# Design review: a minibinder for an Algibacter T9SS protein

The target is a T9SS type A sorting domain-containing protein from Algibacter sp., possibly a single domain of it.

Target sequence: NNLTVLMPNSKFNQYTIFDISGRVNKQGVITNDLQKLNIDLSDLSKGIYLMTIKGNQITKTFKLVKE

Starting binder: DDDDDDDLEVKAKGEIKVEPLKPVKVPKKKKKKLKKFLKKALKKTGKDLAFATYQIENNYYLAILTKDGDFSVDKINATQADAFGGPDFSEFLQ

Co-folded model of the target and the binder:
């Protein structure tokens, strides 16, 4: 139960996972030069989540479903 | 190739599904209305994120505002719109 985030360029500095109620469930800093990040989601309850992965001038948004 | 805005890839393992959302540009007037609506929601709930769904003809959208001031709008499908279940902003679009 994990996500692998592949970032060949150092454009991103933070990820955040929100539940549908609008509360942060998990977040972390993405350090410079990190090209691969593993995020453990074992501790999340079943449900739907929004994940943002952002940098200074870019944000990517994902729908997550924990089943 | 000089296009590097798609460099990020997310893969899921186990009982997790991941779907990237498709960002869209929003006209300035609609952006102001959405931000105002979502700021009010953030103040009322005290949460870290507010979102709203809306529909224009057969297209569905998700607008997001974080407590940090990050704002985005993404195109979603009808199934995703049902799943989020947030406030429906469609009636505020004139």
């Amino acid at each position: 139960n994990n996500l692998t985030v592949l970032m060949p360029n150092s454009k991103f500095n933070q990820y955040t996972i929100f539940d549908i109620s609008g509360r942060v469930n998990k977040q972390g800093v993405i350090t410079n030069d990190l090209q691969k990040l593993n995020i453990d989601l074992s501790d999340l309850s079943k449900g739907i989540y929004l994940m943002t992965i952002k940098g200074n001038q870019i944000t990517k948004t994902f729908k997550l479903v924990k089943e | 190739d000089d296009d590097d805005d798609d460099d990020l890839e997310v893969k899921a393992k186990g009982e997790i599904k991941v779907e990237p959302l498709k960002p869209v540009k929003v006209p300035k007037k609609k952006k102001k209305k959405l931000k105002k609506f979502l700021k009010k929601a953030l103040k009322k709930t005290g949460k870290d994120l507010a979102f709203a769904t809306y529909q224009i003809e057969n297209n569905y959208y998700l607008a997001i505002l974080t407590k940090d001031g990050d704002f985005s709008v993404d195109k979603i499908n009808a199934t995703q719109a049902d799943a989020f279940g947030g406030p429906d902003f469609s009636e505020f679009l004139q």

The structures here are modeled, and every effect on binding is a prediction rather than a measurement.

## 1. V18P+E19P+D48E

Against the starting design, the first baseline, V18P+E19P+D48E is predicted to weaken binding severely. Binder V18 originally rests against target F62 and L64, while E19 pairs its backbone with target K63. The variant cannot be placed reliably on the target. Proline lacks a backbone NH and suits strands poorly, so the adjacent prolines probably disrupt this pairing, though D48E may contribute.

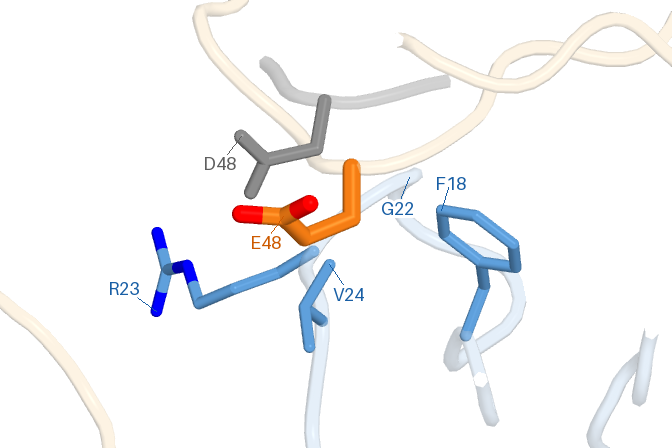
D48E near target F18, G22, R23 and V24, with the variant laid onto the baseline pose, the old side chain gray, the new one orange and target residues blue. Each close-up shows one of several predicted models, with close polar atoms joined by dashes; only those that persist from model to model count as bonds in the text.

## 2. K13Y+E19K+L62K

K13Y+E19K+L62K is predicted to diminish binding, so the baseline stays. Binder Y13 adds a backbone hydrogen bond to target N1 and leans on N2. Binder K19 keeps its backbone pairing but brings a positive charge beside target K63, and binder K62 sets a charged side chain against hydrophobic target L50. Either lysine could outweigh the tyrosine's added contacts.

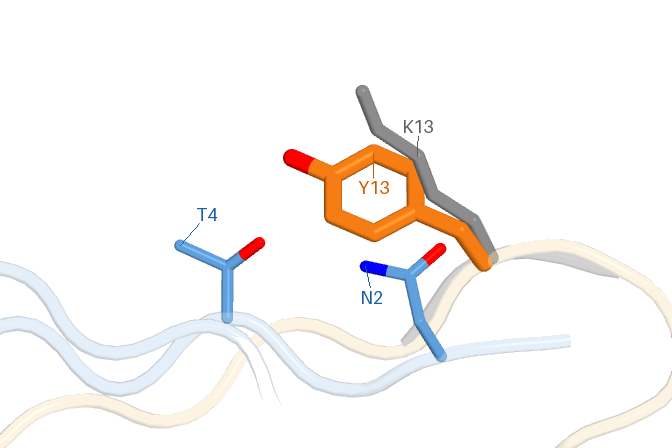
K13Y beside target N2 and T4.

## 3. K17R+F84L

K17R+F84L is predicted to strengthen binding and becomes the baseline. Arginine keeps the backbone bond to target V65, adds packing there, and turns a simple contact with target E67 into a salt bridge. The smaller binder L84 only grazes target L50, which binder F51 now contacts, and binder E19 gains a salt bridge to target K63. Neither mutation can be credited alone.

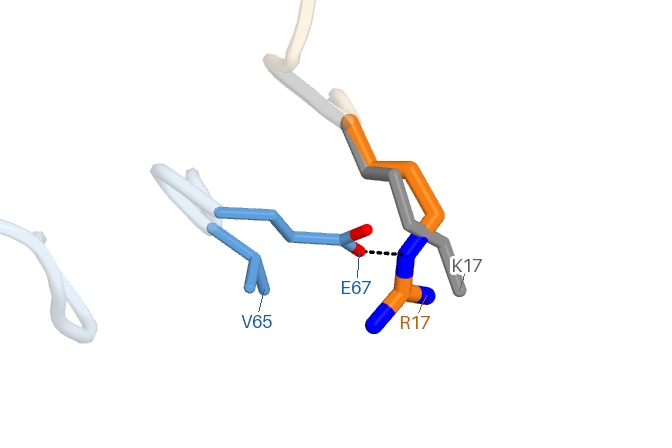
K17R with target V65 and E67.

## 4. E15Y+I16N+D74E

The combination E15Y+I16N+D74E is predicted to weaken binding and is dropped. Binder Y15 still touches target E67 but loses the backbone bonds to it and to N1. Binder N16 finds its own hydrogen bonds to those residues, yet puts a polar group against target L41. A new bond from binder E74 to target T61 apparently cannot offset these changes where the target's chain ends meet.

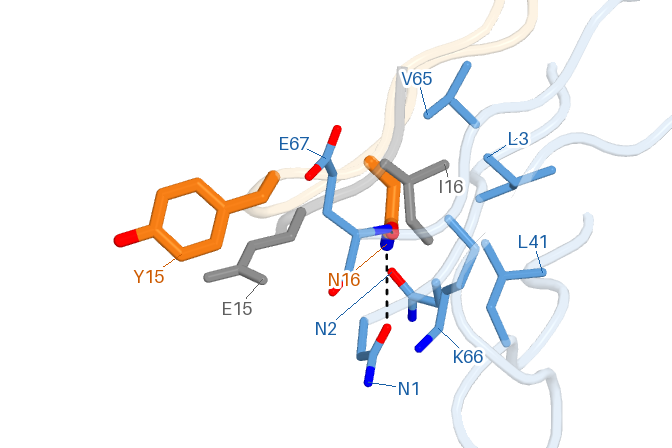
I16N and E15Y among target N1, N2, L41, K66 and E67.

## 5. D5T+R17N+E19R

D5T+R17N+E19R is predicted to diminish binding sharply. The mutations remove salt bridges to target K60, E67 and K63, respectively, although backbone pairing at binder positions 17 and 19 survives. This suggests that the strand also depends on matching charges, with the reversal beside target K63 a likely liability.

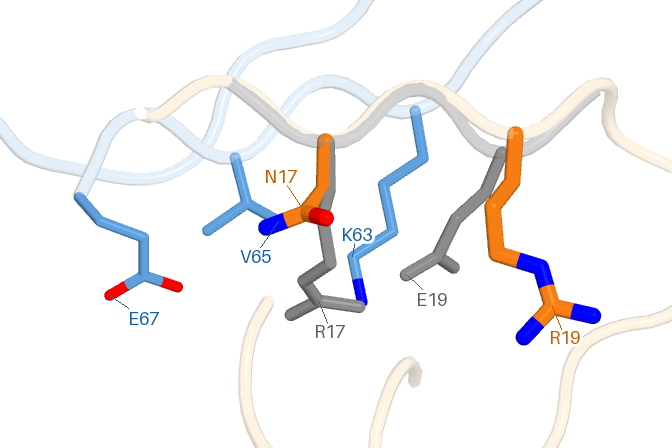
R17N and E19R opposite target K63, V65 and E67.

## 6. D6P+E9I

With D6P+E9I, predicted binding is essentially unchanged, and the baseline stands. Binder D6 has no stable contact in this baseline, and proline merely brushes target P8 and N9. Binder I9 loses packing against target L6 but retains the backbone bond, which seems to matter more than the side chain.

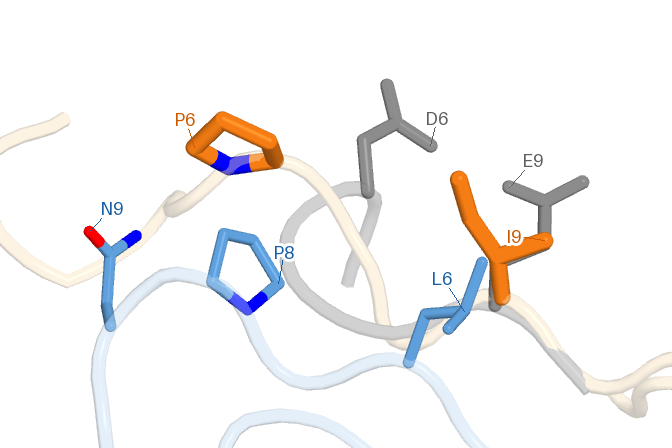
E9I and D6P near target L6, P8 and N9.

## 7. K11M+D70Y

K11M+D70Y is predicted to weaken binding. Methionine keeps the backbone bond to target T4 and adds packing against T4 and L6, while binder E9 loses its own packing there. Tyrosine trades a salt bridge with target K54 for contact with T59. Binder D48 also loses its contact with target F18 and its hydrogen bond to V24, so the cost may be partly indirect.

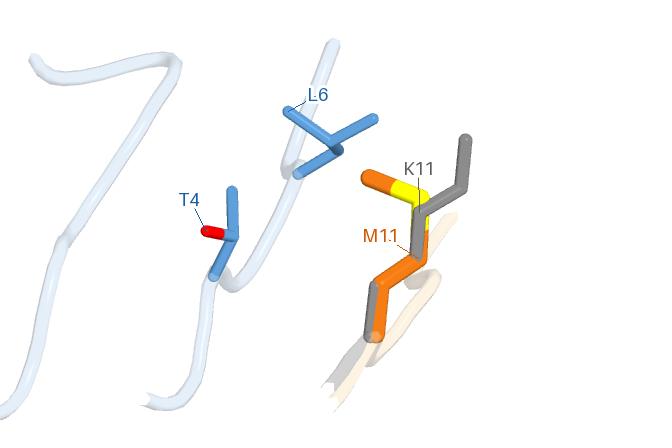
K11M alongside target T4 and L6.

## 8. D4T+D7E+L62R

Together, D4T+D7E+L62R are predicted to diminish binding greatly. Both binder aspartates form salt bridges with target K11, and neither replacement does, even the still acidic glutamate. Binder R62 gives up leucine's contact with target L50, as does binder F51. Lost charge pairing and lost hydrophobic cover are both plausible causes.

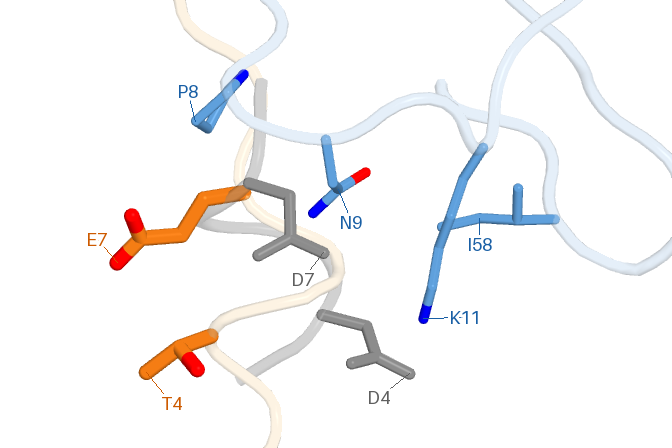
D7E and D4T near target P8, N9, K11 and I58.

## 9. D5W+K11I

D5W+K11I is predicted to leave binding about level and is not adopted. Tryptophan replaces a salt bridge to target K60 with only glancing contact, suggesting that this bridge is dispensable. Isoleucine, a good strand former, preserves the backbone bond to target T4.

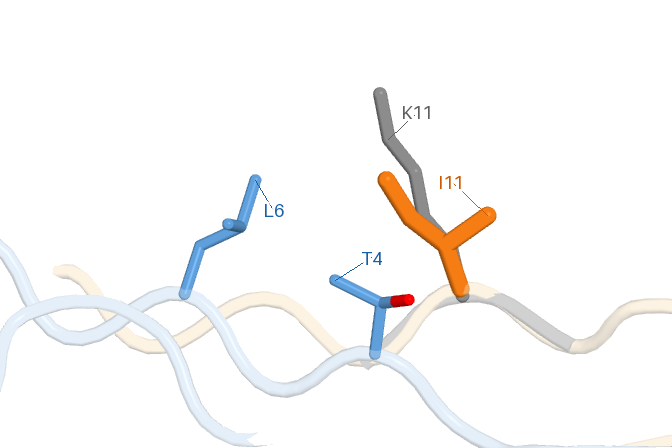
K11I next to target T4 and L6.

## 10. R17L+D48Q

The pair R17L+D48Q is predicted to weaken binding. Leucine loses the salt bridge to target E67 and the packing against V65. Glutamine still lies against target F18 and V24 but drops aspartate's hydrogen bond to the V24 backbone. Both positions keep their backbone pairing, which points to the lost side-chain interactions.

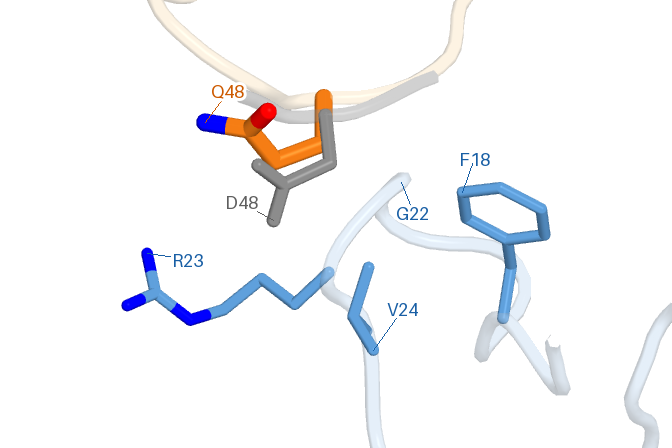
D48Q with target F18, G22, R23 and V24.

## 11. L8A+K11M+L21F

L8A+K11M+L21F is predicted to weaken binding markedly. Binder L8 fills a hydrophobic patch of target V5, M7, F12, I53 and F62, of which alanine reaches only F12. Binder F21 keeps its backbone bond to target T61 but shifts from F62 toward L50 and K63, while binder M11 again touches target L6. The emptied patch is a likely cause, though it is not tested separately.

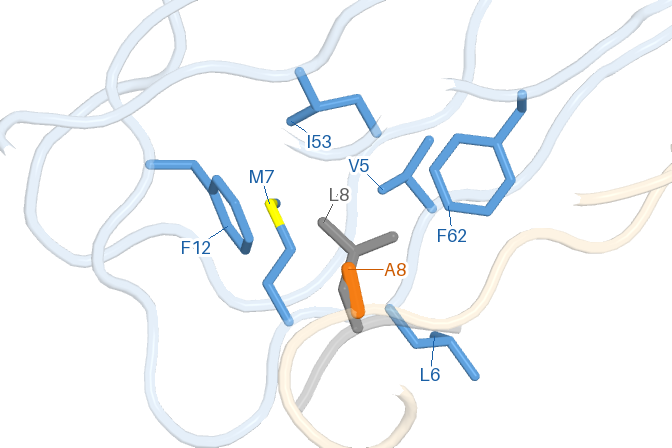
L8A amid target V5, M7, F12, I53 and F62.

## 12. K13R+E15R+D70A

Predicted binding holds steady with K13R+E15R+D70A, and the baseline is retained. Binder R13 adds a backbone bond to target N1, and binder R15 keeps glutamate's contacts despite the reversed charge. Alanine forfeits the salt bridge to target K54, so that bridge appears nonessential, unless gains elsewhere mask its loss.

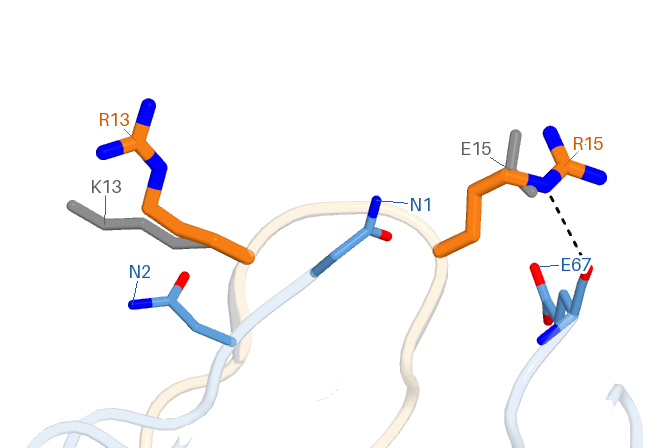
E15R and K13R by target N1, N2 and E67.

## 13. E9D+L21W

E9D+L21W is predicted to diminish binding. Binder D9 preserves the contacts with target L6, making tryptophan the likelier cause. Binder W21 touches target T61 and K63 but loses leucine's backbone bond to T61 and its packing against F62. Neighboring binder P20 also leaves target F62, as though the large ring pries the strand's end away.

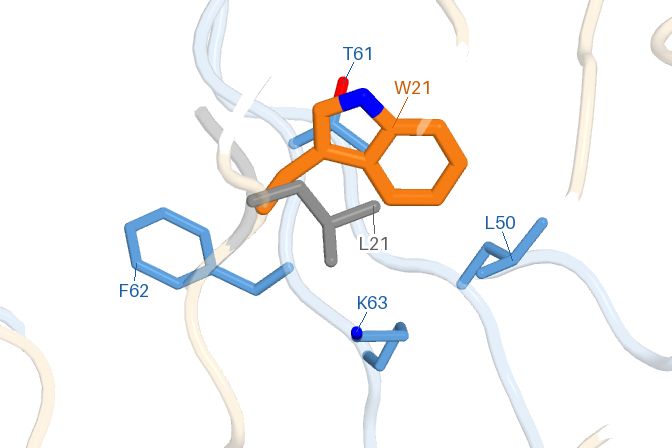
L21W against target L50, T61, F62 and K63.

## 14. L21F+D48E+L49F

This round's L21F+D48E+L49F is predicted to weaken binding severely. Binder F21 touches more of the target but loses the backbone bond to T61. Binder positions 48 and 49 both lose their backbone bonds to target G22, with glutamate turning to a salt bridge with target K54. The larger side chains seem to gain contacts at the expense of backbone alignment.

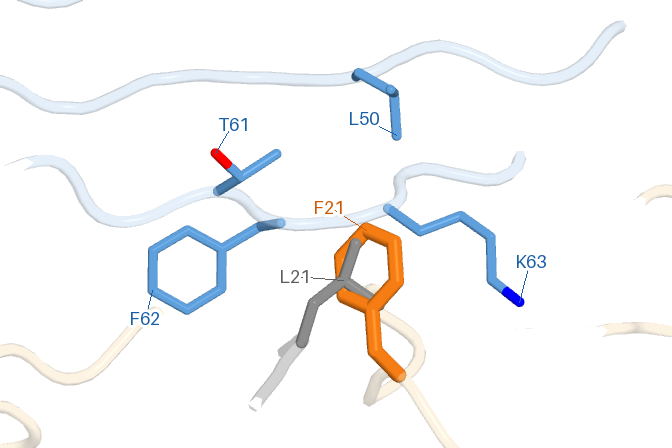
L21F among target L50, T61, F62 and K63.

## 15. D3Y+K13H+K47R

D3Y+K13H+K47R is predicted to boost binding and joins K17R+F84L in the baseline. Histidine adds a backbone bond to target N1, packing against N2 and a hydrogen bond to T4, the last of which neither tyrosine nor arginine makes here. Binder R47 adds contact with target R23 despite their like charges, possibly because arginine side chains can stack. Binder Y3 makes no lasting contact, so the other mutations are the likelier contributors.

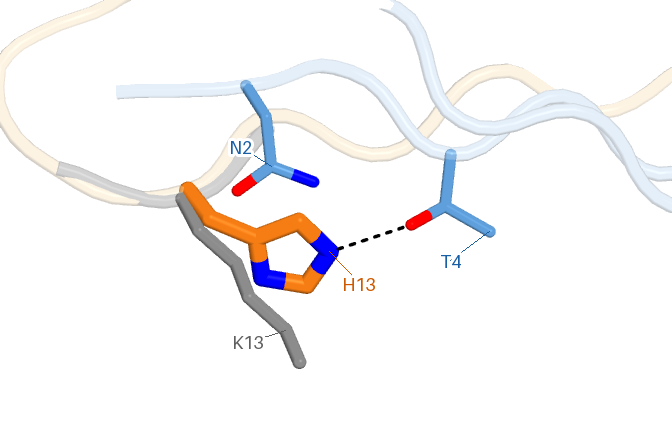
K13H beside target N2 and T4.

## 16. D6P+L49A

D6P+L49A is predicted to have little effect on binding and is not carried forward. Proline removes the salt bridge that binder D6 makes with target K60 in this baseline. Alanine still touches target F18 and keeps the backbone bond to G22, suggesting that binder position 49 needs little bulk.

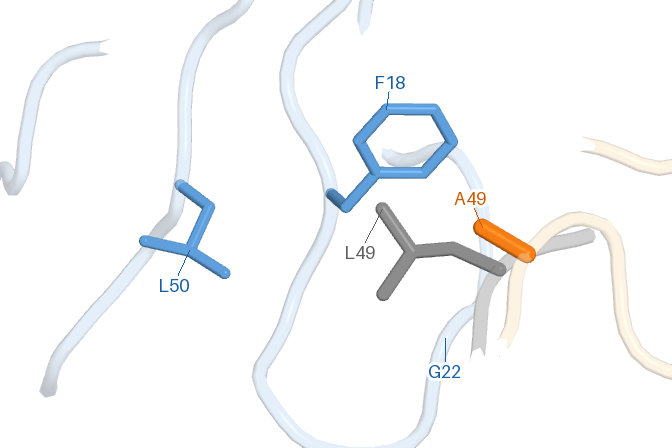
L49A near target F18, G22 and L50.

## 17. D7I+L21F+R47Q

D7I+L21F+R47Q is predicted to diminish binding steeply. Isoleucine loses the hydrogen bond to target N9, and glutamine loses contact with target G22 and R23. Phenylalanine remains against target T61 and F62 but lacks the backbone bond to T61. Separate parts of the interface loosen at once, so the cost cannot be assigned to one mutation.

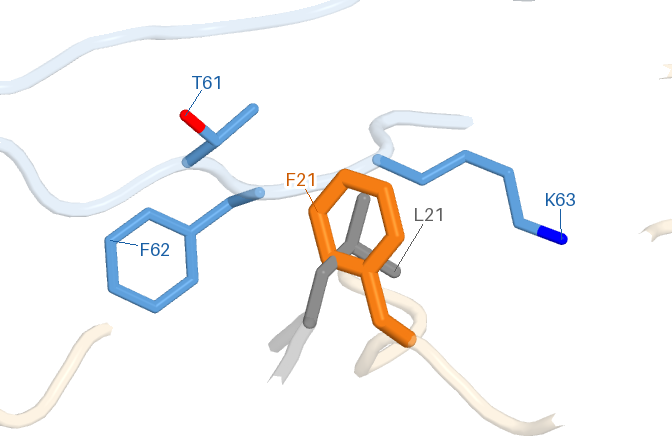
L21F with target T61, F62 and K63.

## 18. R47P+L84F

R47P+L84F is predicted to weaken binding. Proline keeps contact with target G22 but not R23. The restored phenylalanine presses against target L50 and K63, while binder Q80 leaves target K63 and binder R17 loses its packing against target V65. The ring may crowd its neighbors, which would agree with round 3, but proline could equally be responsible.

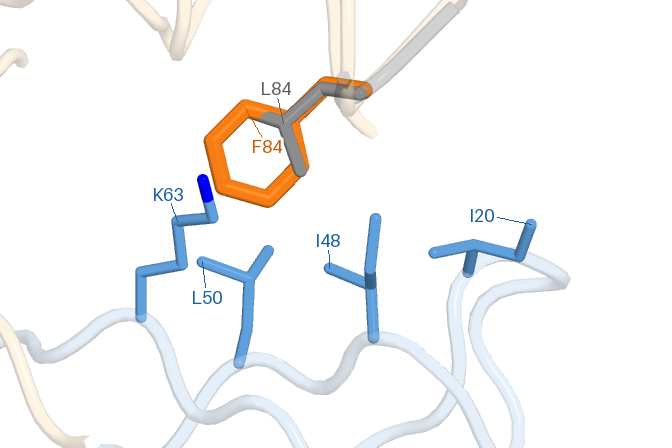
L84F near target I20, I48, L50 and K63.

## The resulting design

The best predicted design is the baseline from round 15, carrying D3Y+K13H+K17R+K47R+F84L relative to the start. Its interface is modeled with confidence.

Final binder: DDYDDDDLEVKAHGEIRVEPLKPVKVPKKKKKKLKKFLKKALKKTGRDLAFATYQIENNYYLAILTKDGDFSVDKINATQADALGGPDFSEFLQ

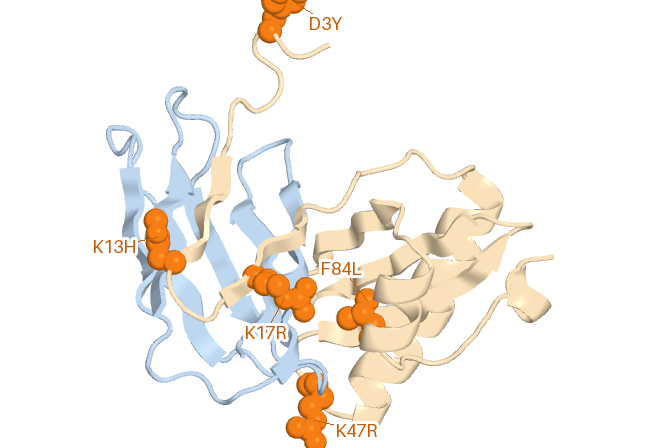
The whole final complex, with the target pale blue, the binder pale orange and side chains that differ from the start as orange spheres.

## What this target wants from a binder

The predictions favor preserved backbone pairing: binder positions 9, 11 and 13 along target N1 to L6, binder 15, 17, 19 and 21 along target T61 to E67, and binder 48 and 49 at target G22. Because every round combines mutations, individual side-chain preferences remain inferences.

Hydrophobic binder residues L8, V10, V18 and P20 gather around target F62, with binder I16 against target L41 and binder F51 and L62 covering target L50. The models favor arginine at binder 17 facing target E67 and an acid at binder 19 facing target K63. Elsewhere on the binder they favor histidine at 13, leucine at 21 and 84, arginine at 47, and short, hydrogen-bonding aspartates at 7 and 48. Binder positions 5, 6, 9, 11, 15, 49 and 70 each tolerate at least one substitution.

The predictions argue against proline at binder 18 and 19, positive charge at 19 or 62, a small residue at 8, aromatics at 21 and longer side chains at 48. Added packing is a poor trade in these models when it costs a backbone hydrogen bond.